Student: What surface does this minibinder cover on its target, the flagellar protein FliT from a bioreactor metagenome?

The target sequence is: MKVEEIERLRYFLQEFREKTIEIINLLENEEYDKMDEALSEREEIINSIREINTENDIFKGLCVNLKIIPLEQKLNSMLNLKKVEIQQELNKINNKTSANKNYNKAFSVDSLYLSKKV

The starting binder is: DDDDEEEKRQVVILFGNFKVTMDALKRTKNKKEKYRKRKKKKKDDDDEEELEELEEKIYDIISRIFNFVLLLFQFYLNN

Predicted starting complex, target first:
């Protein structure tokens, strides 16, 4: 790869990192109305990275240097935590039986919802 | 080396987590559609609808973030 291509890749990985931090902040502040624009901008940066013909070792080196993978892991963990919290709140609202905890009757009404006959 | 193997392991974990999440999303979405139709015949519950909309937003975000995990997979595991 040429030095100019490496610097361009580094630039876009820096932009990717900044946008990912922005998305994390939006999640923490529960600003979901701004999320679509931030995600779209991140997707455009990803497309720009794909356009650069990159050697694997150079890409990996920049990702290590910019701590991209730990940042992505943090984002994934926050989303999974939020998902679990919402599912727990929904279960409290809907739980007039112990169906989702396998508590009294292991296979309660939930199995009745599994599939519709054709 | 050791750093390469650790990053590769982390990418595999990320990819697996997203795949499990996307599979669970398909199952949960089907159940919610059936339940939501029944709930419309009952009393409205604004808190439940708000939580269901938020859950849909979270899954949408997860699916859109997956694009980069695929790129990582390409660089770390395909060559």
């Amino acid at each position: 790869m040429k030095v100019e291509e490496i610097e361009r890749l580094r630039y876009f990985l820096q932009e990717f990192r900044e946008k990912t931090i922005e998305i994390i902040n939006l999640l923490e502040n529960e600003e979901y109305d701004k999320m679509d624009e931030a995600l779209s901008e991140r997707e455009e940066i990803i497309n720009s990275i794909r356009e650069i013909n990159t050697e694997n070792d150079i890409f990996k080196g920049l990702c290590v240097n910019l701590k991209i993978i730990p940042l992505e892991q943090k984002l994934n963990s926050m989303l999974n935590l939020k998902k679990v919290e919402i599912q727990q709140e929904l279960n409290k609202i809907n739980n007039k039986t112990s169906a989702n905890k396998n508590y009294n009757k292991a296979f309660s009404v939930d199995s009745l919802y599994l599939s519709k006959k054709v | 080396d050791d750093d390469d193997e650790e990053e590769k392991r982390q990418v595999v974990i990320l990819f697996g987590n997203f795949k499990v999440t996307m599979d669970a999303l398909k199952r949960t979405k089907n159940k919610k559609e059936k339940y939501r139709k029944r709930k419309k015949k009952k009393k409205d519950d604004d808190d439940e609808e708000e939580l269901e909309e938020l859950e849909e937003k979270i899954y949408d975000i997860i699916s859109r973030i997956f694009n980069f995990v695929l790129l990582l997979f390409q660089f770390y595991l395909n060559n």

Tutor: Its two helices cover a long, mostly helical face. Target F59 and I69 lie toward one end, L39, I46 and L79 along the middle, and Y32, I86 and L90 toward the other end, with charged residues alongside. All structures and effects on binding here are predictions rather than measurements, so they may be mistaken.

Student: With the starting binder as the current lead, what does L51->V do?

Tutor: Predicted affinity is about the same. Valine still touches target E89 and L90 but falls short of I86, which binder I58 picks up. The replacement is not kept.

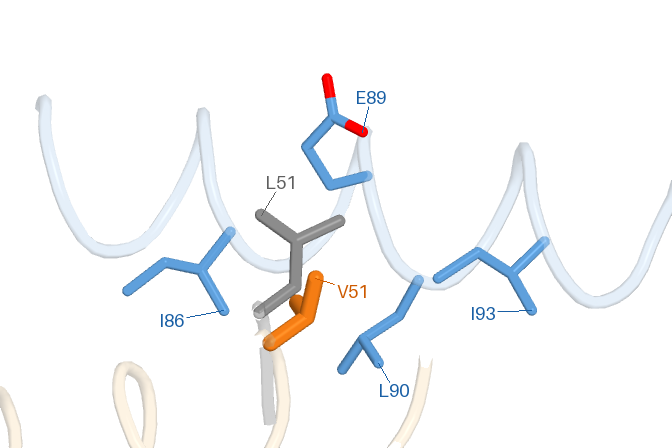
L51->V is shown near target I86, E89 and L90, with the old side chain gray, the new one orange and target residues blue. Only one of the repeated predictions is pictured each time, with dashes for its possible hydrogen bonds; the discussion ignores those that don't recur across predictions.

Student: What about F68->Y?

Tutor: The modelled interface holds level, so phenylalanine stays. Tyrosine keeps target I46 and trades F16 and I68 for E43. The site seems to accept a more polar ring without rewarding it.

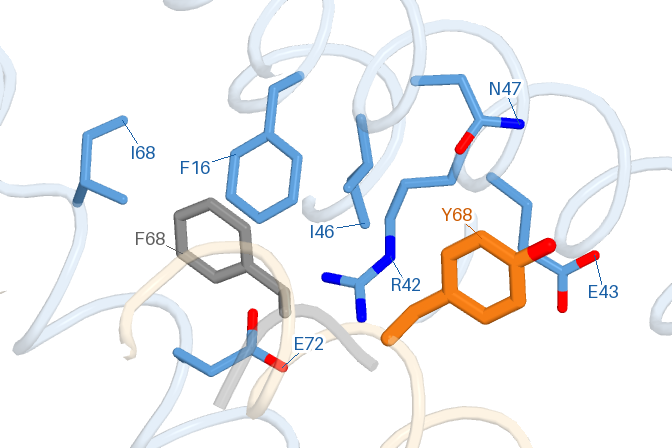
F68->Y is shown among target F16, E43, I46 and I68.

Student: And Y76->Q?

Tutor: This variant is less likely to bind, by the model. Tyrosine rests against target K60 and I69, whereas glutamine reaches only K60. The ring probably supplies useful cover for the hydrophobic I69.

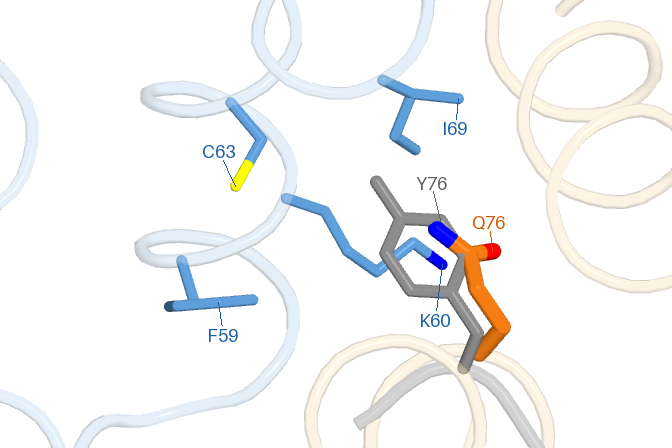
Y76->Q appears beside target K60 and I69.

Student: How does L14->Y + T21->I + L54->F + V69->P fare?

Tutor: The modelled interface deteriorates. Binder Y14 gains a hydrogen bond to target E72, but bonds to target Q87 and R50 disappear elsewhere. Proline, lacking a backbone amide hydrogen, may disturb the binder's second helix, though its effect is not isolated.

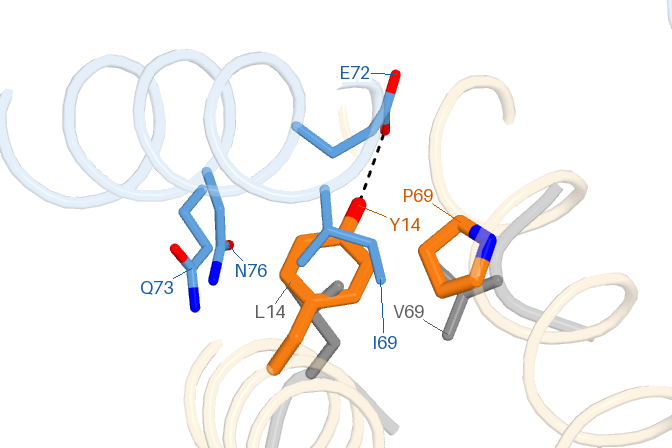
L14->Y and V69->P are drawn with target E72, Q73 and N76.

Student: What happens with E52->I?

Tutor: There is little change in predicted affinity. Either side chain lies against target L90, so the extra hydrophobicity finds no new partner. The starting binder remains the current lead.

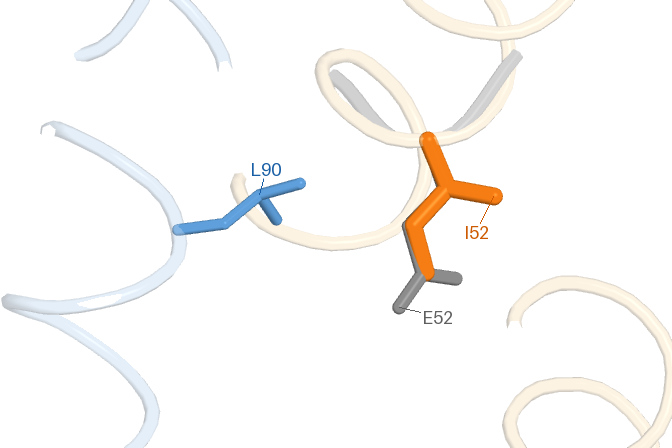
E52->I sits next to target L90.

Student: And E7->R, in the first helix?

Tutor: Predicted affinity is higher, and this becomes the current lead. Arginine touches target V64 and I69 just as glutamate does, so its own contacts don't explain the gain. Farther away, binder I61 now also meets target Y32.

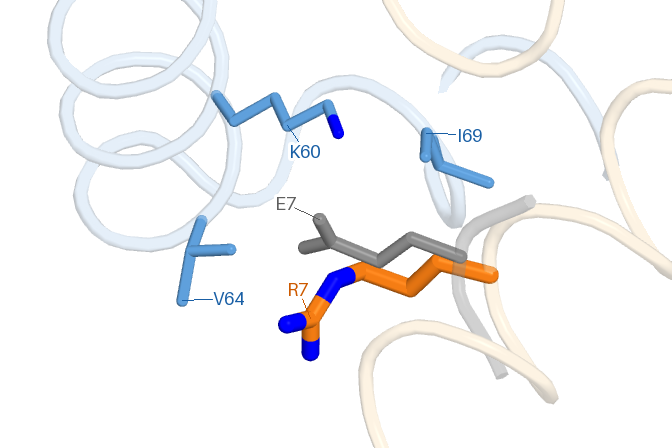
E7->R is shown with target K60, V64 and I69.

Student: What does I58->V do on that background?

Tutor: By the model, it is about as likely to bind, and it is not carried forward. Isoleucine spans target Y32, L79, K82 and K83, while valine retains only K83. That lost reach costs surprisingly little.

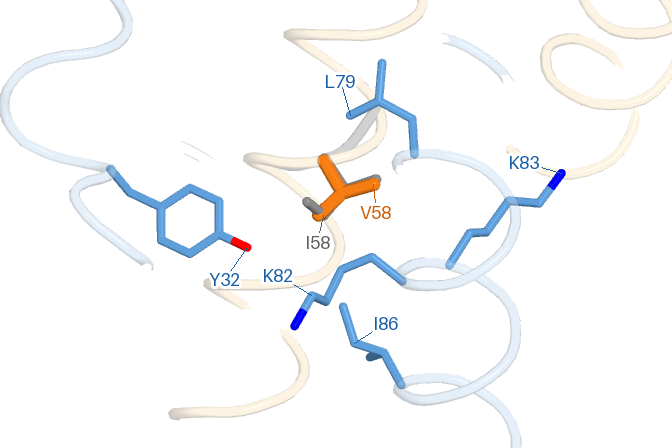
I58->V appears among target Y32, L79, K82 and K83.

Student: How about D4->S + R7->L + Q10->K + L71->Y?

Tutor: Predicted affinity is lower. Serine gives up the salt bridge to target K60, and leucine loses target V64, although tyrosine extends from target R50 to I49 and F59. The losses may outweigh that added coverage, but no single replacement can be blamed.

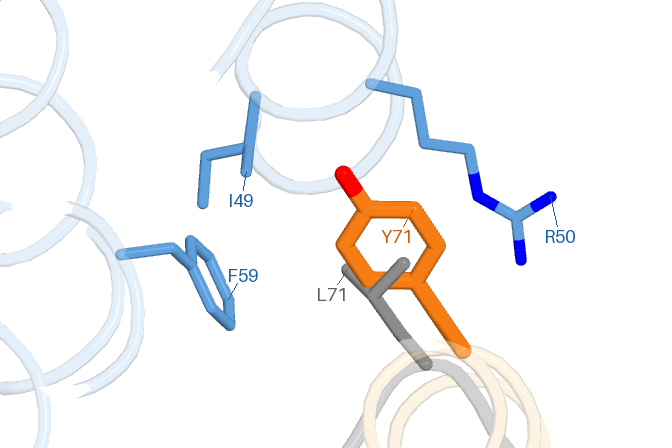
L71->Y is drawn beside target I49, R50 and F59.

Student: What is the effect of F68->P?

Tutor: The modelled interface deteriorates sharply, and the binder shifts position. Of target F16, I46 and I68, proline touches only I46. It likely both vacates a hydrophobic site and strains the binder's helix.

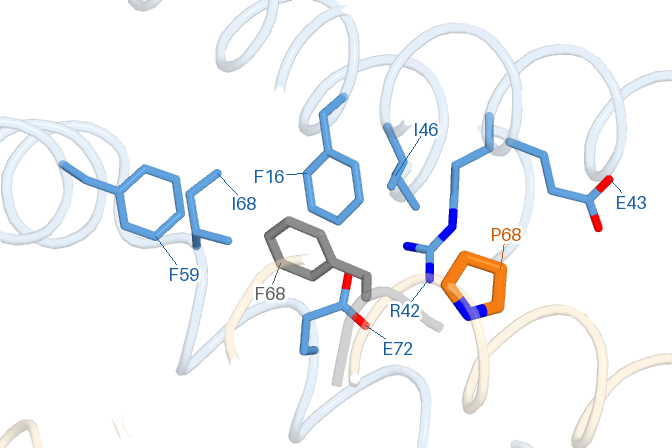
F68->P is shown with target F16, I46 and I68.

Student: And L71->I?

Tutor: Predicted affinity hardly moves, so the current lead stands. Isoleucine stays against target R50 and adds F59, while the backbone of binder N67 loses its hydrogen bond to target R50. These changes may offset each other.

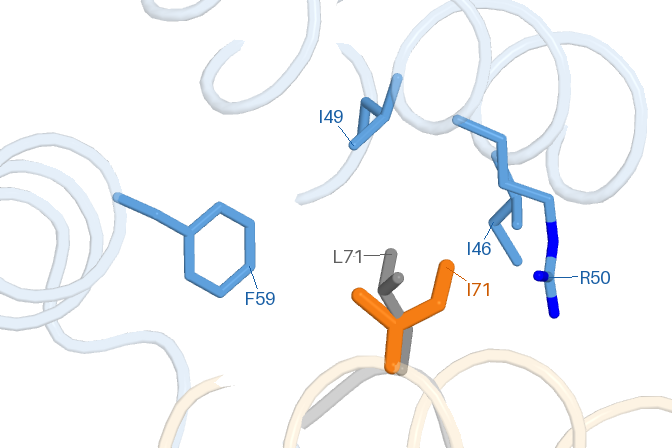
L71->I lies near target R50 and F59.

Student: What comes of D4->E + K57->W + I65->M + Y76->W?

Tutor: The model makes this variant far less likely to bind. The salt bridge to target K60 survives, and the tryptophans add contacts, including target M35, F59 and C63. However, methionine loses target R42, and binder I58 and I61 lose target Y32. The added bulk may disrupt the existing fit, though the culprit is unclear.

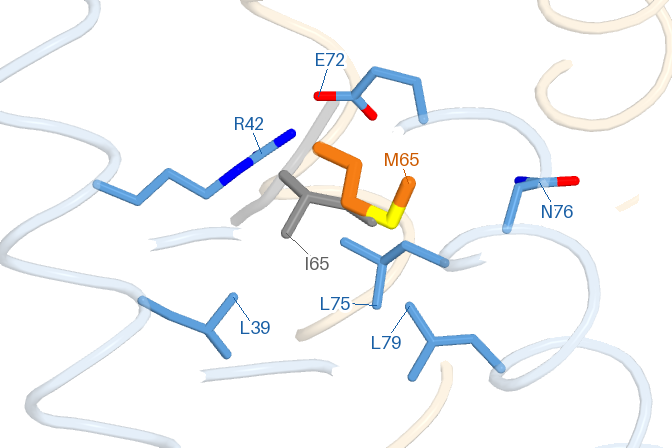
I65->M appears with target R42, L75 and L79.

Student: What about N17->H?

Tutor: The modelled interface is neither better nor worse. Asparagine only grazes target N76, whereas histidine hydrogen-bonds to it. Such a bond may merely replace one with water, and the replacement is not kept.

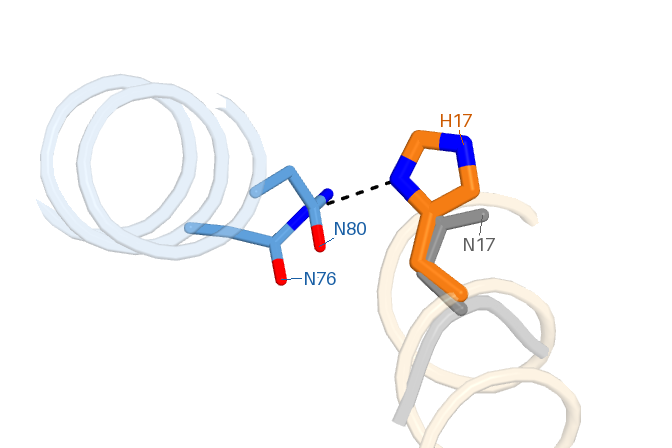
N17->H is drawn next to target N76 and N80.

Student: And T21->I + D44->N + E52->K + I61->V?

Tutor: Predicted affinity stays roughly level, leaving the current lead in place. Binder position 21 trades a hydrogen bond with target K83 for contact with N80. Valine loses target Y32 but holds M35, L39 and L79. Lysine still meets target L90, and binder loop position 44 remains peripheral.

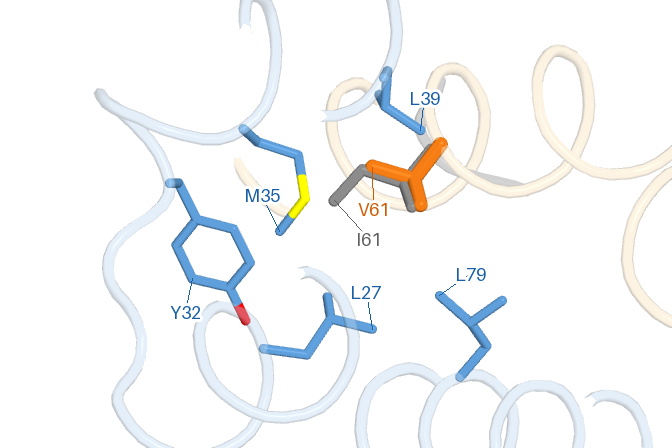
I61->V is shown among target Y32, M35, L39 and L79.

Student: How does L14->N + L54->Y + I61->K + F75->N turn out?

Tutor: It is much less likely to bind, by the model, which cannot place it reliably. In the current lead, binder I61 nestles among target Y32, M35, L39 and L79, and binder F75 covers target F59. Putting charged or polar groups at such sites plausibly removes hydrophobic support, but there are no dependable new contacts to check.

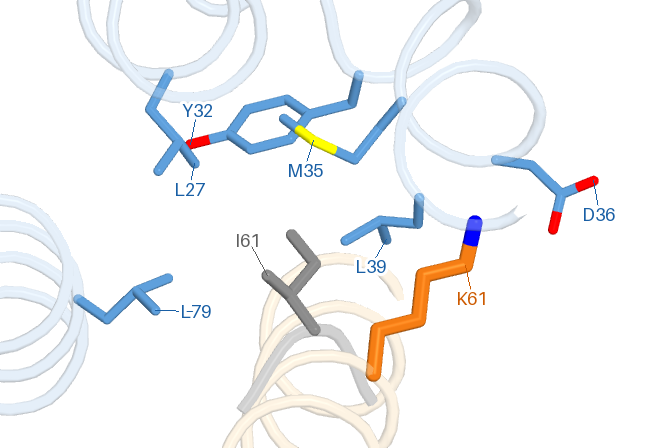
I61->K is shown near target M35, L39 and L79, with the variant laid onto the earlier design's pose.

Student: What about T28->Y + E55->I + I65->V + L71->I?

Tutor: The modelled interface improves, and all four join R7 in the current lead. Threonine has no steady partner, whereas tyrosine lies against target I86, Q87 and L90 and hydrogen-bonds to Q87. Binder I55 keeps target I86, binder I71 keeps target R50, and valine holds target R42 and L75 while losing L79. The new tyrosine patch is an appealing explanation, but the credit belongs to the set.

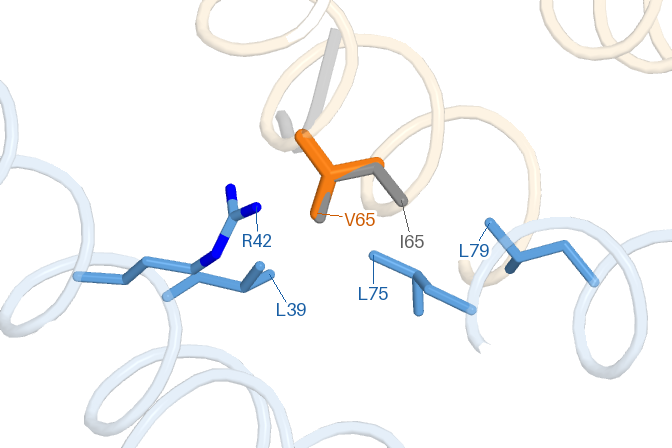
I65->V appears beside target R42, L75 and L79.

Student: From there, what does F68->E do?

Tutor: Predicted affinity is far lower, and the binder moves on the target. Glutamate forms a salt bridge with target R42, but loses F16 and I68 and sits near the like-charged E43. An ion pair apparently cannot stand in for the ring.

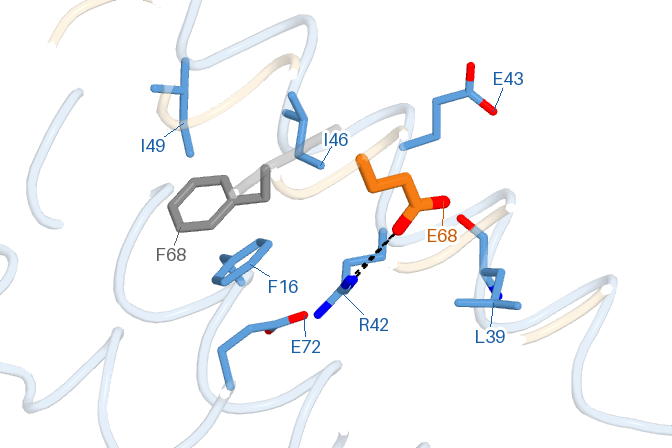
F68->E is drawn with target F16, R42, E43 and I46.

Student: And V65->D + F68->Y + F75->T + Y76->H?

Tutor: Binding becomes far less likely by the model, and no trustworthy arrangement emerges. F68->Y alone is tolerated in the starting binder, so suspicion falls more on placing a charge near target L75 and changing the rings that cover target F59 and I69. Their effects cannot be separated.

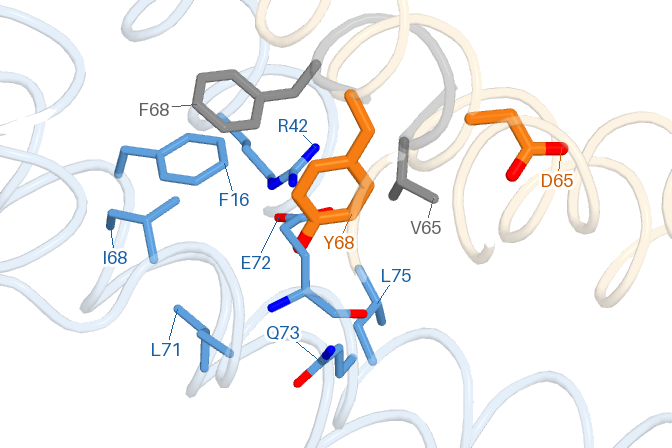
F68->Y and V65->D are shown near target F16, R42 and L75, with the variant overlaid on the earlier design's pose.

Student: What happens with Y76->L?

Tutor: The modelled interface deteriorates greatly. Like glutamine, leucine keeps target K60 and loses I69. Hydrophobicity alone seems insufficient here, and tyrosine's reach and shape probably matter.

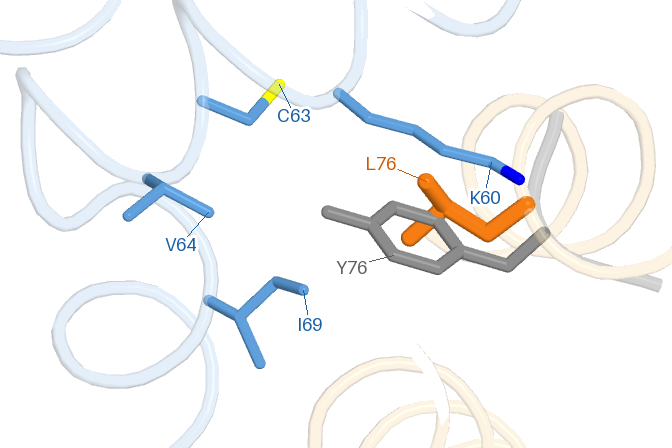
Y76->L sits beside target K60 and I69.

Student: How about F18->Q + L51->Y + I62->V + I71->V?

Tutor: Predicted affinity is essentially unchanged, and the set is not adopted. Glutamine keeps target N76 but loses L75 and L79, and tyrosine retains only target E89. Binder V62 still meets target L79, while binder V71 adds target F59 and binder K32 reaches target L90, perhaps compensating.

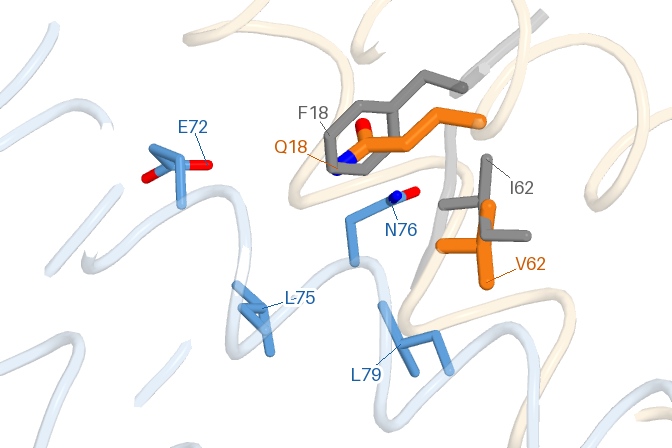
F18->Q and I62->V appear with target L75, N76 and L79.

Student: Which design is best overall?

Tutor: The one carrying E7->R + T28->Y + E55->I + I65->V + L71->I. By the model, it is far more likely to bind than the starting binder, and its interface is predicted with confidence.

Its sequence is: DDDDEERKRQVVILFGNFKVTMDALKRYKNKKEKYRKRKKKKKDDDDEEELEELIEKIYDIISRVFNFVLILFQFYLNN

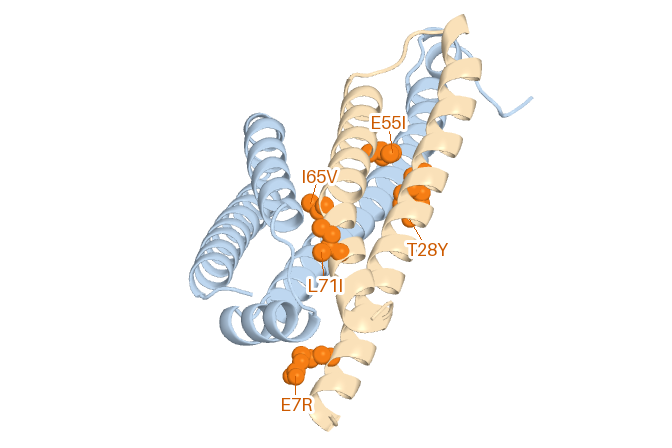
The whole final complex is shown with the target pale blue, the binder pale orange and side chains that differ from the start as orange spheres.

Student: So what does this target want from a binder?

Tutor: The predictions favor a long hydrophobic stripe with aromatic anchors. The clearest evidence is at binder position 68, where phenylalanine meets target F16, I46 and I68 and tyrosine is tolerated, and at position 76, where tyrosine spans target K60 and I69. Arginine is also preferred to glutamate at binder position 7.

Less directly, combined replacements support aliphatic side chains such as isoleucine or valine at binder positions 61 and 65, phenylalanine at 75 against target F59, and tyrosine at 28 against target I86, Q87 and L90. Alongside this stripe, binder D4 pairs with target K60, and binder R64 with target D36 and E43, though neither is varied alone. Binder positions 17, 51, 52, 58 and 71 each tolerate the single replacement tried.

The predictions argue against proline in the second helix, charge at the hydrophobic sites, and removing the ring at binder position 68 or 76. They also give no reason to add bulk simply to touch more of the target.